# Design review: a minibinder for a Bangiophyceae ubiquitin-conjugating enzyme E2

The target is ubiquitin-conjugating enzyme E2 from Bangiophyceae.

Target sequence: MANVSRSKLRLMTDLKLMKQEPPEGCSASPLSDDNLFVWGATIFGPPDTAWEGGIYTLRLTFSEEYPDKPPRVRFTCDMFHPNVYQDGTLCLDIIQDHWSPIYTVNTILTSIQSLLTDPNPASPANPEAAHLFTTNKEAYKQKVRKIAQRSVEC

Starting binder: SKKERKEALKTLDEYEKKAEKILKKAIKKKAPKKEIDKWKRILKNIRKSKKIMDEDDNPAFVVRQVKKLMAN

Folding the sequences together gives this model.
């Protein structure tokens, strides 16, 4: 049994920051006290957007190579967004080829929140959503409003 | 903490009652469908927020998000 690993030390620091200074509209913590490598996250839909009133959940899965490598990030709720694959996998450069070890869970969640309202058309993971986003914003917003409603149904 | 969660749930109960009253009033005065649908979603959000608070370690965050939603 080794002492606390570098990845675990960093995840404990990220957790402390998330509890003390959560980003606006975002919250995250490990799913279990026994495993720092799997986190649940919640993003509340930004006000004055079609996402408003929705509650969007995510899973972050870290490896022992964190923070040298990014976590895997996936929405666990139904999504309709140009940069989110049908299985919930997120296409975002800062958790892929532009990752930096200085980024924290706070940075990741803030970036995802910004992506929600400002899609990147260069990385279309959902062609229908990307098409509507560029050609028919009202139809796009109507589909997003259905997603927002679905996110709060029990 | 357990105390913080209990206070947060009380606050959410108050928001839920307020949202229910607003929704009933909007329906009675035959407000536009868009307004009625908005308050239906807000009410469902509050109910879901109460459910996730039982499992969430950050009750203050949840209350803050509902407060913003009620103000819009």
């Amino acid at each position: 049994m080794a002492n606390v690993s570098r990845s675990k030390l960093r995840l404990m620091t990220d957790l402390k920051l998330m509890k003390q200074e959560p980003p606006e509209g975002c919250s995250a913590s490990p799913l279990s006290d026994d495993n720092l490598f799997v986190w649940g996250a919640t993003i509340f839909g930004p006000p004055d957007t079609a996402w408003e009133g929705g509650i969007y959940t995510l899973r972050l899965t870290f490896s022992e190579e964190y923070p040298d490598k990014p976590p895997r990030v996936r929405f666990t709720c139904d999504m309709f967004h140009p940069n989110v694959y049908q299985d919930g996998t997120l296409c975002l450069d800062i958790i892929q080829d532009h990752w930096s070890p200085i980024y924290t869970v706070n940075t990741i969640l803030t970036s995802i929140q910004s992506l929600l309202t400002d899609p990147n058309p260069a990385s279309p993971a959902n062609p229908e959503a990307a098409h509507l986003f560029t050609t028919n914003k009202e139809a796009y917003k109507q589909k997003v409003r259905k997603i927002a409603q679905r996110s709060v149904e029990c | 903490s357990k105390k913080e969660r209990k206070e947060a749930l009380k606050t959410l109960d108050e928001y839920e009652k307020k949202a229910e009253k607003i929704l009933k009033k909007a329906i009675k005065k035959k407000a536009p469908k868009k307004e009625i649908d908005k308050w239906k979603r807000i009410l469902k959000n509050i109910r879901k927020s109460k459910k996730i608070m039982d499992e969430d370690d950050n009750p203050a965050f949840v209350v803050r998000q509902v407060k913003k939603l009620m103000a819009n």

Every structure and binding outcome here is a computed prediction, not a measurement.

## Binder helix 2 and the surface around target G53

The first mutant is S49W, at a helix 2 serine that only grazes target F44 and I55. The swap likely disfavors complex formation by a wide margin, and the starting binder remains the template, the best design so far. No reliable pose emerges, though a plausible reading is that tryptophan needs more room than this site offers.

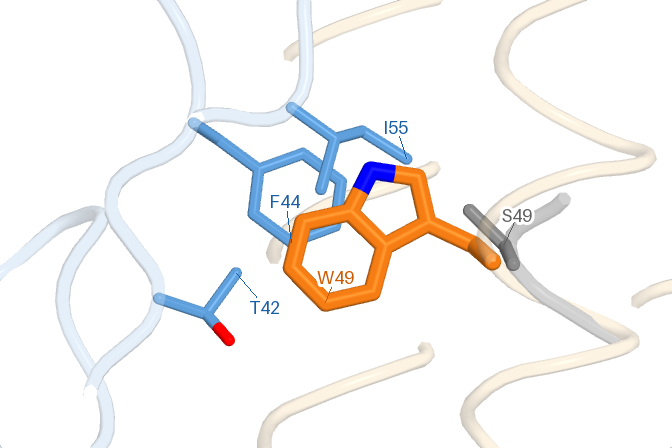
S49W laid onto the earlier pose near target T42, F44 and I55, with the old side chain gray, the new one orange and target residues blue. These views use one predicted model apiece and draw its polar contacts as dashes; the text follows the consensus of the predictions, so the two can differ.

N45Y/S49Y changes the same serine along with binder N45, which hydrogen-bonds to the backbone of target G53 and rests against target I55. With both tyrosines in place, the binder is predicted to bind far worse. It cannot be placed with confidence, and either added ring or the removal of the asparagine could be responsible.

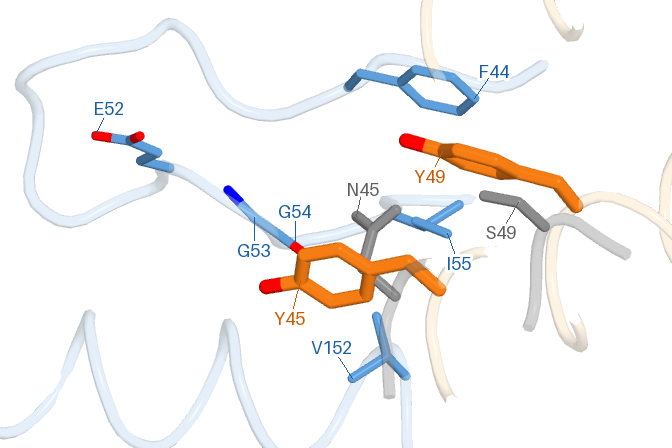
N45Y/S49Y with target F44, E52, G53, G54, I55 and V152.

R41L replaces a helix 2 arginine lying against target G53 and A148. Under this swap, predicted binding is far better, and the mutant becomes the template. Leucine contacts target G53 and Q149, while binder K68 stops packing against target E24. The gain may come from removing a long, positively charged side chain from the neighborhood of target R145.

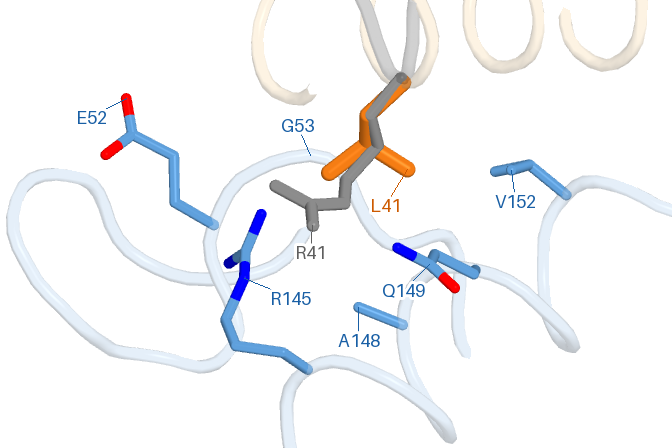
R41L with target E52, G53, R145, A148, Q149 and V152.

L41R/F61H restores that arginine in place of the leucine on target G53 and Q149, and changes a helix 3 phenylalanine covering target G25, C26, S27 and F44. Applied to the template, the pair is expected to disfavor binding strongly. Arginine resumes its old contacts, while histidine meets target P22 and E24 and hydrogen-bonds to the backbone of P23, G25 and C26. Undoing R41L could explain the loss by itself, so the histidine's effect is unresolved.

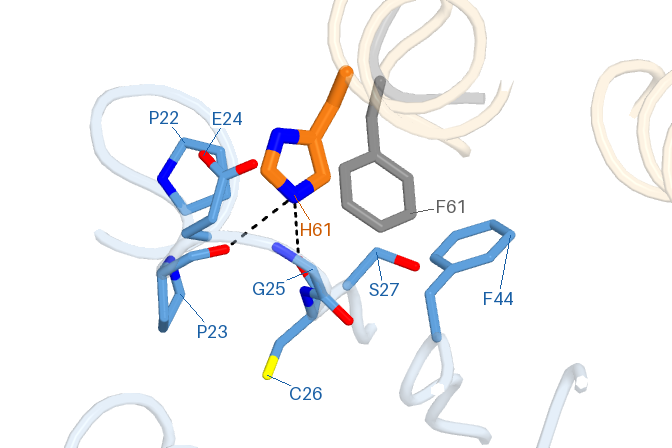
F61H with target P22 through S27 and F44.

## The binder face along target V152, I55 and F44

K44T shortens a helix 2 lysine that lies against target V152 and E153 and forms a salt bridge with the latter. The swap likely disfavors complex formation. Threonine still touches both residues but has no charge to pair with the glutamate, which probably accounts for the cost in this pose.

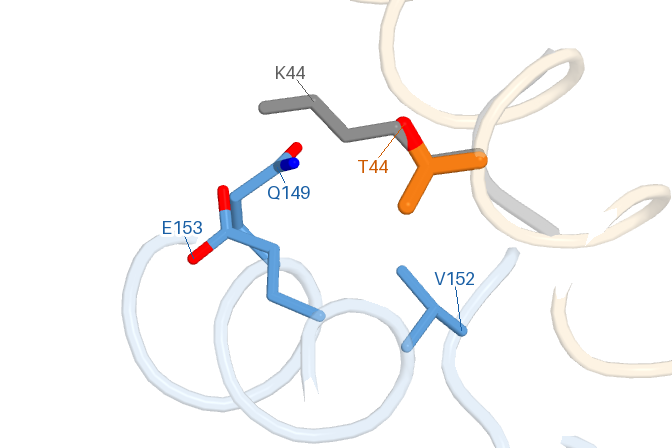
K44T with target Q149, V152 and E153.

One turn along, K48F replaces a lysine resting on target I55 and V152. With phenylalanine here, the binder is expected to bind far worse. There is no dependable pose, so contacts cannot explain why this template rejects the ring.

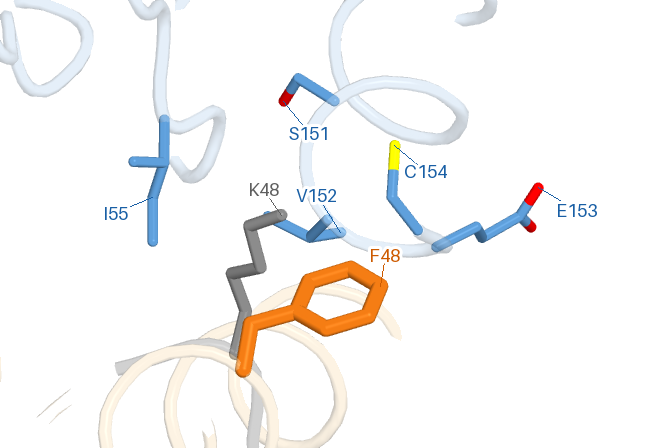
K48F laid onto the earlier pose, with target I55 and S151 through C154.

S49V makes a more modest enlargement of the serine that skims target F44 and I55. Under this swap, modelled binding is far worse. The complex is again uncertain. Valine branches close to the backbone and lacks the hydroxyl, so the site may need a very small side chain, a polar one, or both.

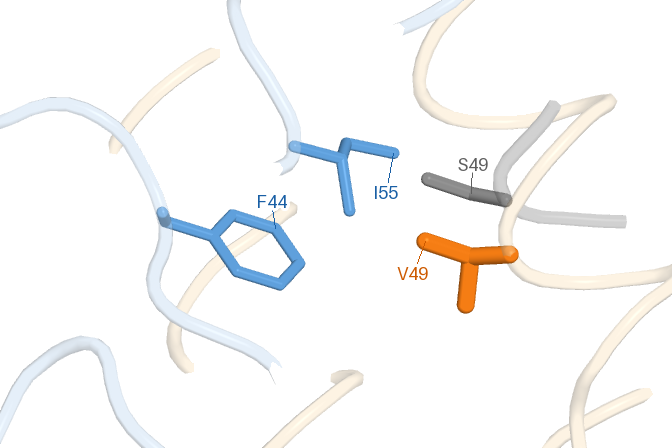
S49V with target F44 and I55.

L41T/K48W alters the leucine on target G53 and Q149 and the lysine on target I55 and V152. On the template, the pair is predicted to disfavor binding heavily. No trustworthy arrangement results, and the effect of a smaller, branched residue at binder position 41 cannot be separated from that of a bulky ring at 48.

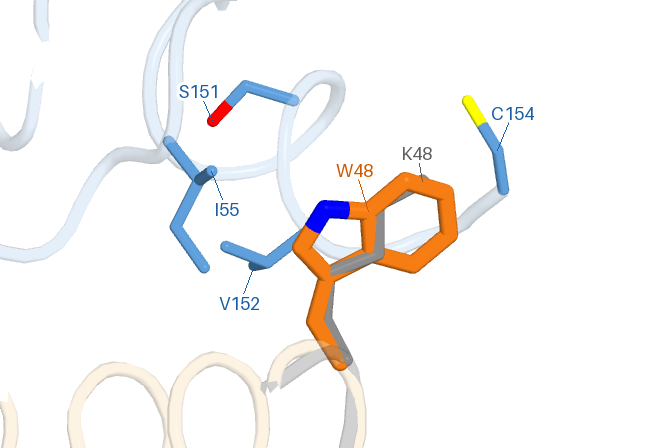
K48W laid onto the earlier pose, with target I55, S151, V152 and C154.

S49W/I52M changes two helix 2 residues that each make only glancing contact with target F44 and I55. The combination likely disfavors complex formation severely and yields no reliable pose. S49W was already very costly alone, so the methionine evidently fails to rescue it, though its own effect is unknown.

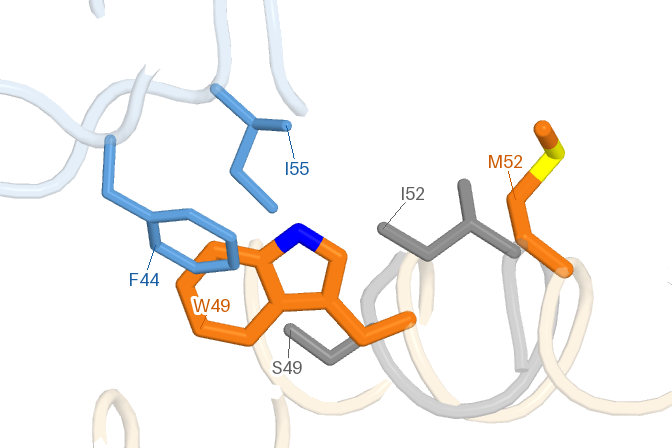
S49W/I52M laid onto the earlier pose, with target F44 and I55.

## Binder helix 3 and the loop leading into it

F61I/L69D changes two helix 3 residues: the phenylalanine on target G25, C26, S27 and F44, and the leucine on target E52 and G53. With these swaps, the binder is predicted to bind far worse. Its placement is unresolved. Losing the broad aromatic surface could hurt, as could bringing an aspartate near the like charge of target E52, but neither is tested alone.

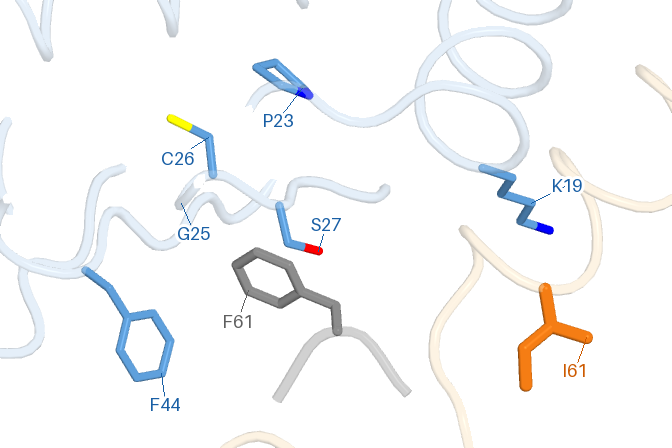
F61I laid onto the earlier pose, with target K19, P23, G25, C26, S27 and F44.

K44G/D57F removes the lysine side chain on target V152 and E153 and replaces a loop aspartate that just reaches target S29. Under this pair, computed binding is far better, and both swaps join R41L in the template. The pose shifts: binder F57 lies across target G25, C26, S27, T42 and F44, while binder G44 only brushes V152. Binder L41 gains contact with target A148 and a backbone hydrogen bond to Q149, and binder K48 trades packing on target V152 for a hydrogen bond to the backbone of S151. Burial of the new ring is an attractive explanation, but the glycine may also help the binder settle, so the credit belongs to the pair.

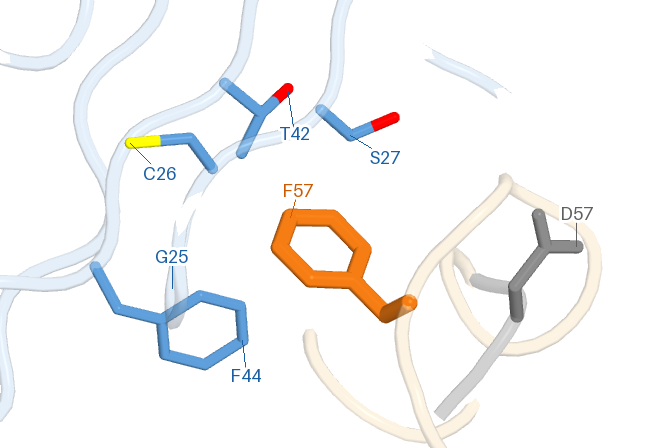
D57F with the old binder laid onto the new pose, showing target G25, C26, S27, T42 and F44.

D56I replaces the neighboring loop aspartate, which forms a salt bridge with target K19. Applied to the template, it favors predicted binding and is carried forward. Isoleucine contacts target F44, binder F57 leaves target C26 and S27 for M18 and K19, and the backbone of binder E55 gains a hydrogen bond to target S27. Nonpolar packing and the adjusted loop contacts seem to outweigh the lost charge pair.

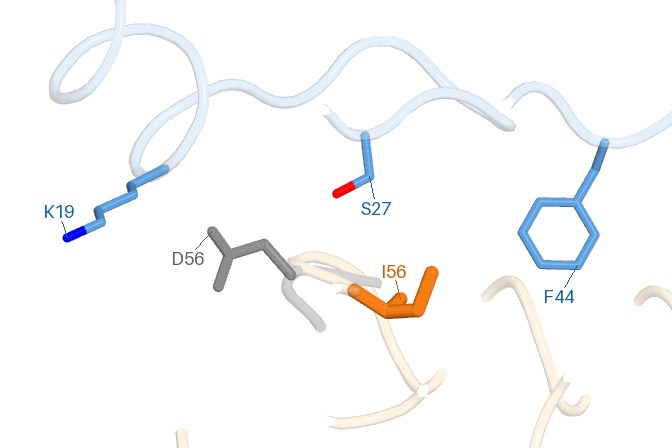
D56I with target K19, S27 and F44.

## Helix 2 contacts with target G53, S151 and S27

N45V replaces the asparagine that hydrogen-bonds to the backbone of target G53. The swap likely disfavors complex formation strongly. Valine still touches G53 but its side chain cannot make the bond; binder L41 also loses target A148, and binder Q65 exchanges packing on target F44 for a hydrogen bond to the backbone of G45. The asparagine's amide probably holds helix 2 in register in a way that nonpolar contact cannot.

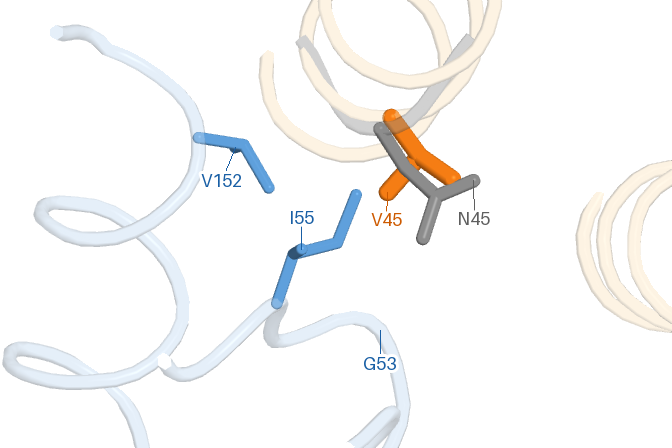
N45V with target G53, I55 and V152.

K48M changes the lysine that now rests on target I55 and hydrogen-bonds to the backbone of S151. With methionine in place, the binder is expected to bind about as well, and the template keeps lysine. The new side chain touches target I55, V152 and C154, so added nonpolar contact may offset the lost bond.

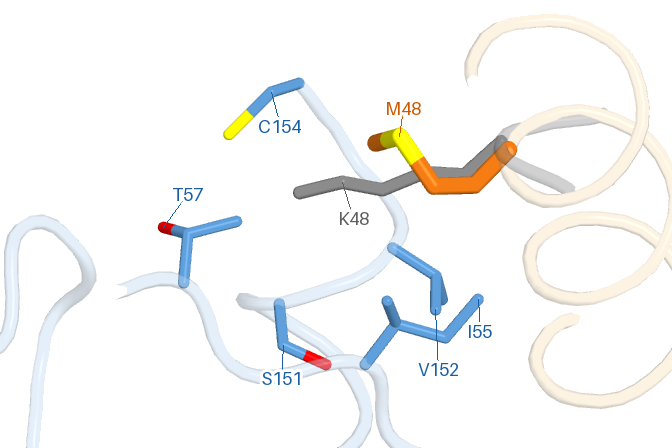
K48M with target I55, T57, S151, V152 and C154.

K48F is tried on the present template, replacing the same lysine at target I55 and S151. Under this swap, predicted binding is essentially unaffected, and lysine stays. The ring lies on target I55 and T57, while binder N45 gains contact with target I55 and binder I52 with target T42. The same swap was very costly before K44G/D57F and D56I, which suggests that the shifted pose makes room for it.

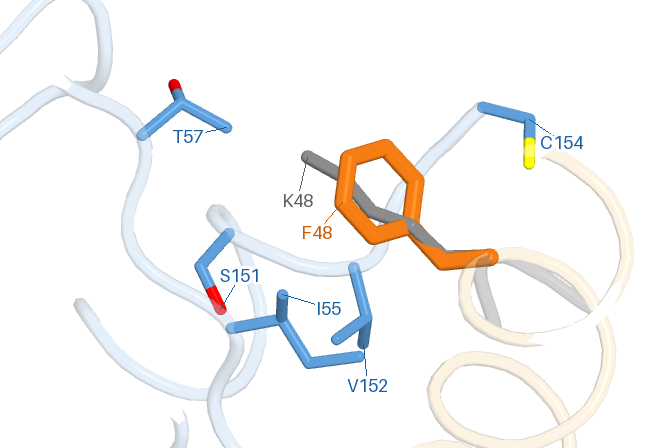
K48F with target I55, T57, S151, V152 and C154.

E55S changes the last residue of helix 2, whose backbone hydrogen-bonds to target S27. Applied to the template, it is roughly neutral for modelled binding and is not kept. Serine preserves the bond, and binder N45 and N58 pick up target I55 and P22, respectively. A contact made through the main chain presumably depends little on the side chain.

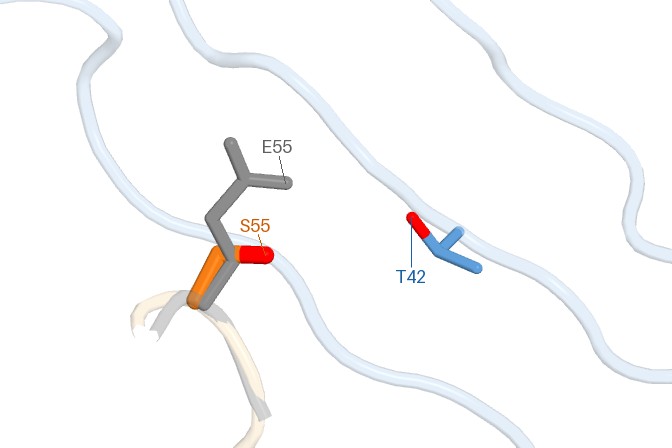
E55S with target T42.

## Packing at target G25 and Q149

F61N replaces the helix 3 ring that now covers target E24, G25 and F44. The swap likely disfavors complex formation. Asparagine touches target E24 and hydrogen-bonds to the backbone of P23 and G25, but does not reach F44. Binder I56 also loses target F44, and binder E55 loses its bond to target S27. The new polar contacts apparently do not repay the loss of packing.

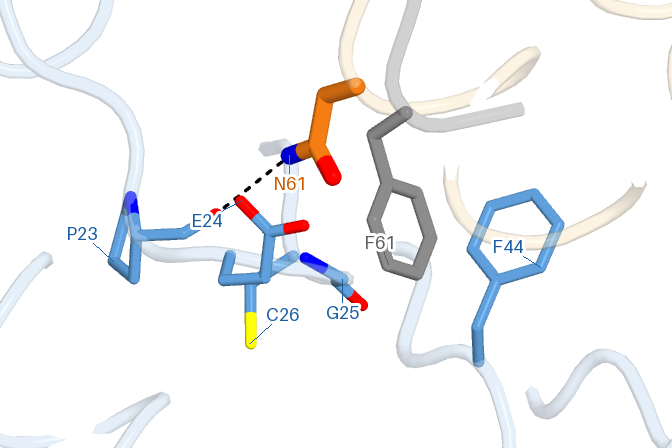
F61N with target P23, E24, G25, C26 and F44.

F61Y adds a hydroxyl to that same ring over target E24, G25 and F44. With tyrosine in place, the binder is predicted to bind about the same, so phenylalanine is retained. The contacts are preserved, which supports the idea that the aromatic face is what matters here.

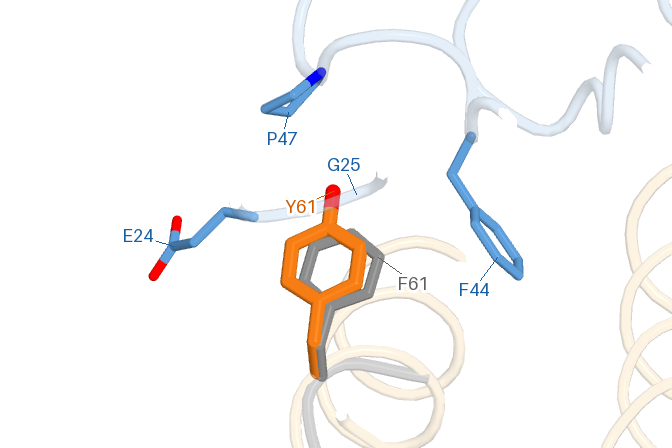
F61Y with target E24, G25, F44 and P47.

L41Q replaces the leucine that contacts target G53, A148 and Q149 and bonds to Q149 through its backbone. Under this swap, computed binding is about unchanged, and leucine stays. Glutamine lies against target Q149 and hydrogen-bonds to the backbone of E52. Since a neutral polar residue serves as well, the benefit of R41L may owe more to removing arginine than to adding hydrophobicity.

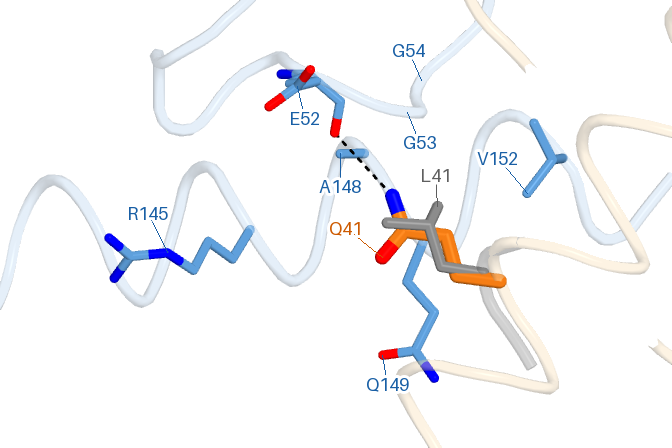
L41Q with target E52, G53, G54, R145, A148, Q149 and V152.

## The interface as a whole

The best design of the series is R41L/K44G/D56I/D57F. It is predicted to bind far better than the starting binder, with a confidently modelled interface.

Final sequence: SKKERKEALKTLDEYEKKAEKILKKAIKKKAPKKEIDKWKLILGNIRKSKKIMDEIFNPAFVVRQVKKLMAN

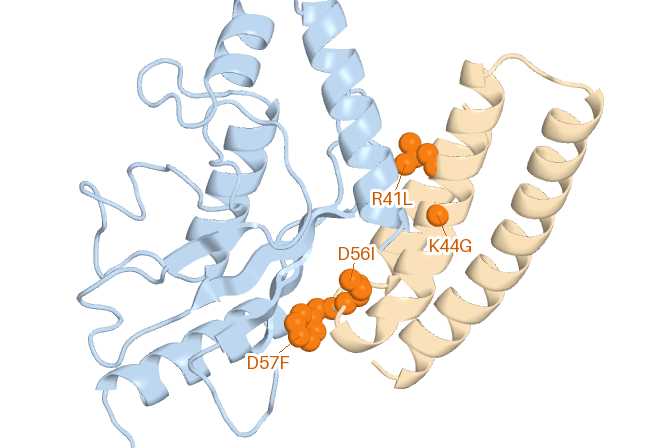
The whole final complex, with the target pale blue, the binder pale orange and side chains that differ from the start as orange spheres.

The predictions favor nonpolar cover for target F44 and the surface beside it. Binder I56, F61, V62 and Q65 gather around that ring, while binder F57, introduced only together with G44, lies on target M18, K19, P22 and S29. Binder position 56 prefers isoleucine to aspartate, and 61 does best as phenylalanine or tyrosine. Further along helix 3, binder R64 pairs with target E24, binder K68 with target D48 and E52, and binder L69 rests on target E52 and G53, though none of these is tested alone.

On binder helix 2, the predictions favor an uncharged leucine or glutamine at 41, asparagine at 45 to bond with the backbone of target G53, and the small serine at 49. Position 48 accepts lysine, methionine or phenylalanine against target I55 in the final design, but its tolerance of a ring should be rechecked whenever the pose moves. The choices to avoid, on predicted binding, are arginine at 41, valine at 45, larger side chains at 49 and asparagine in place of the ring at 61.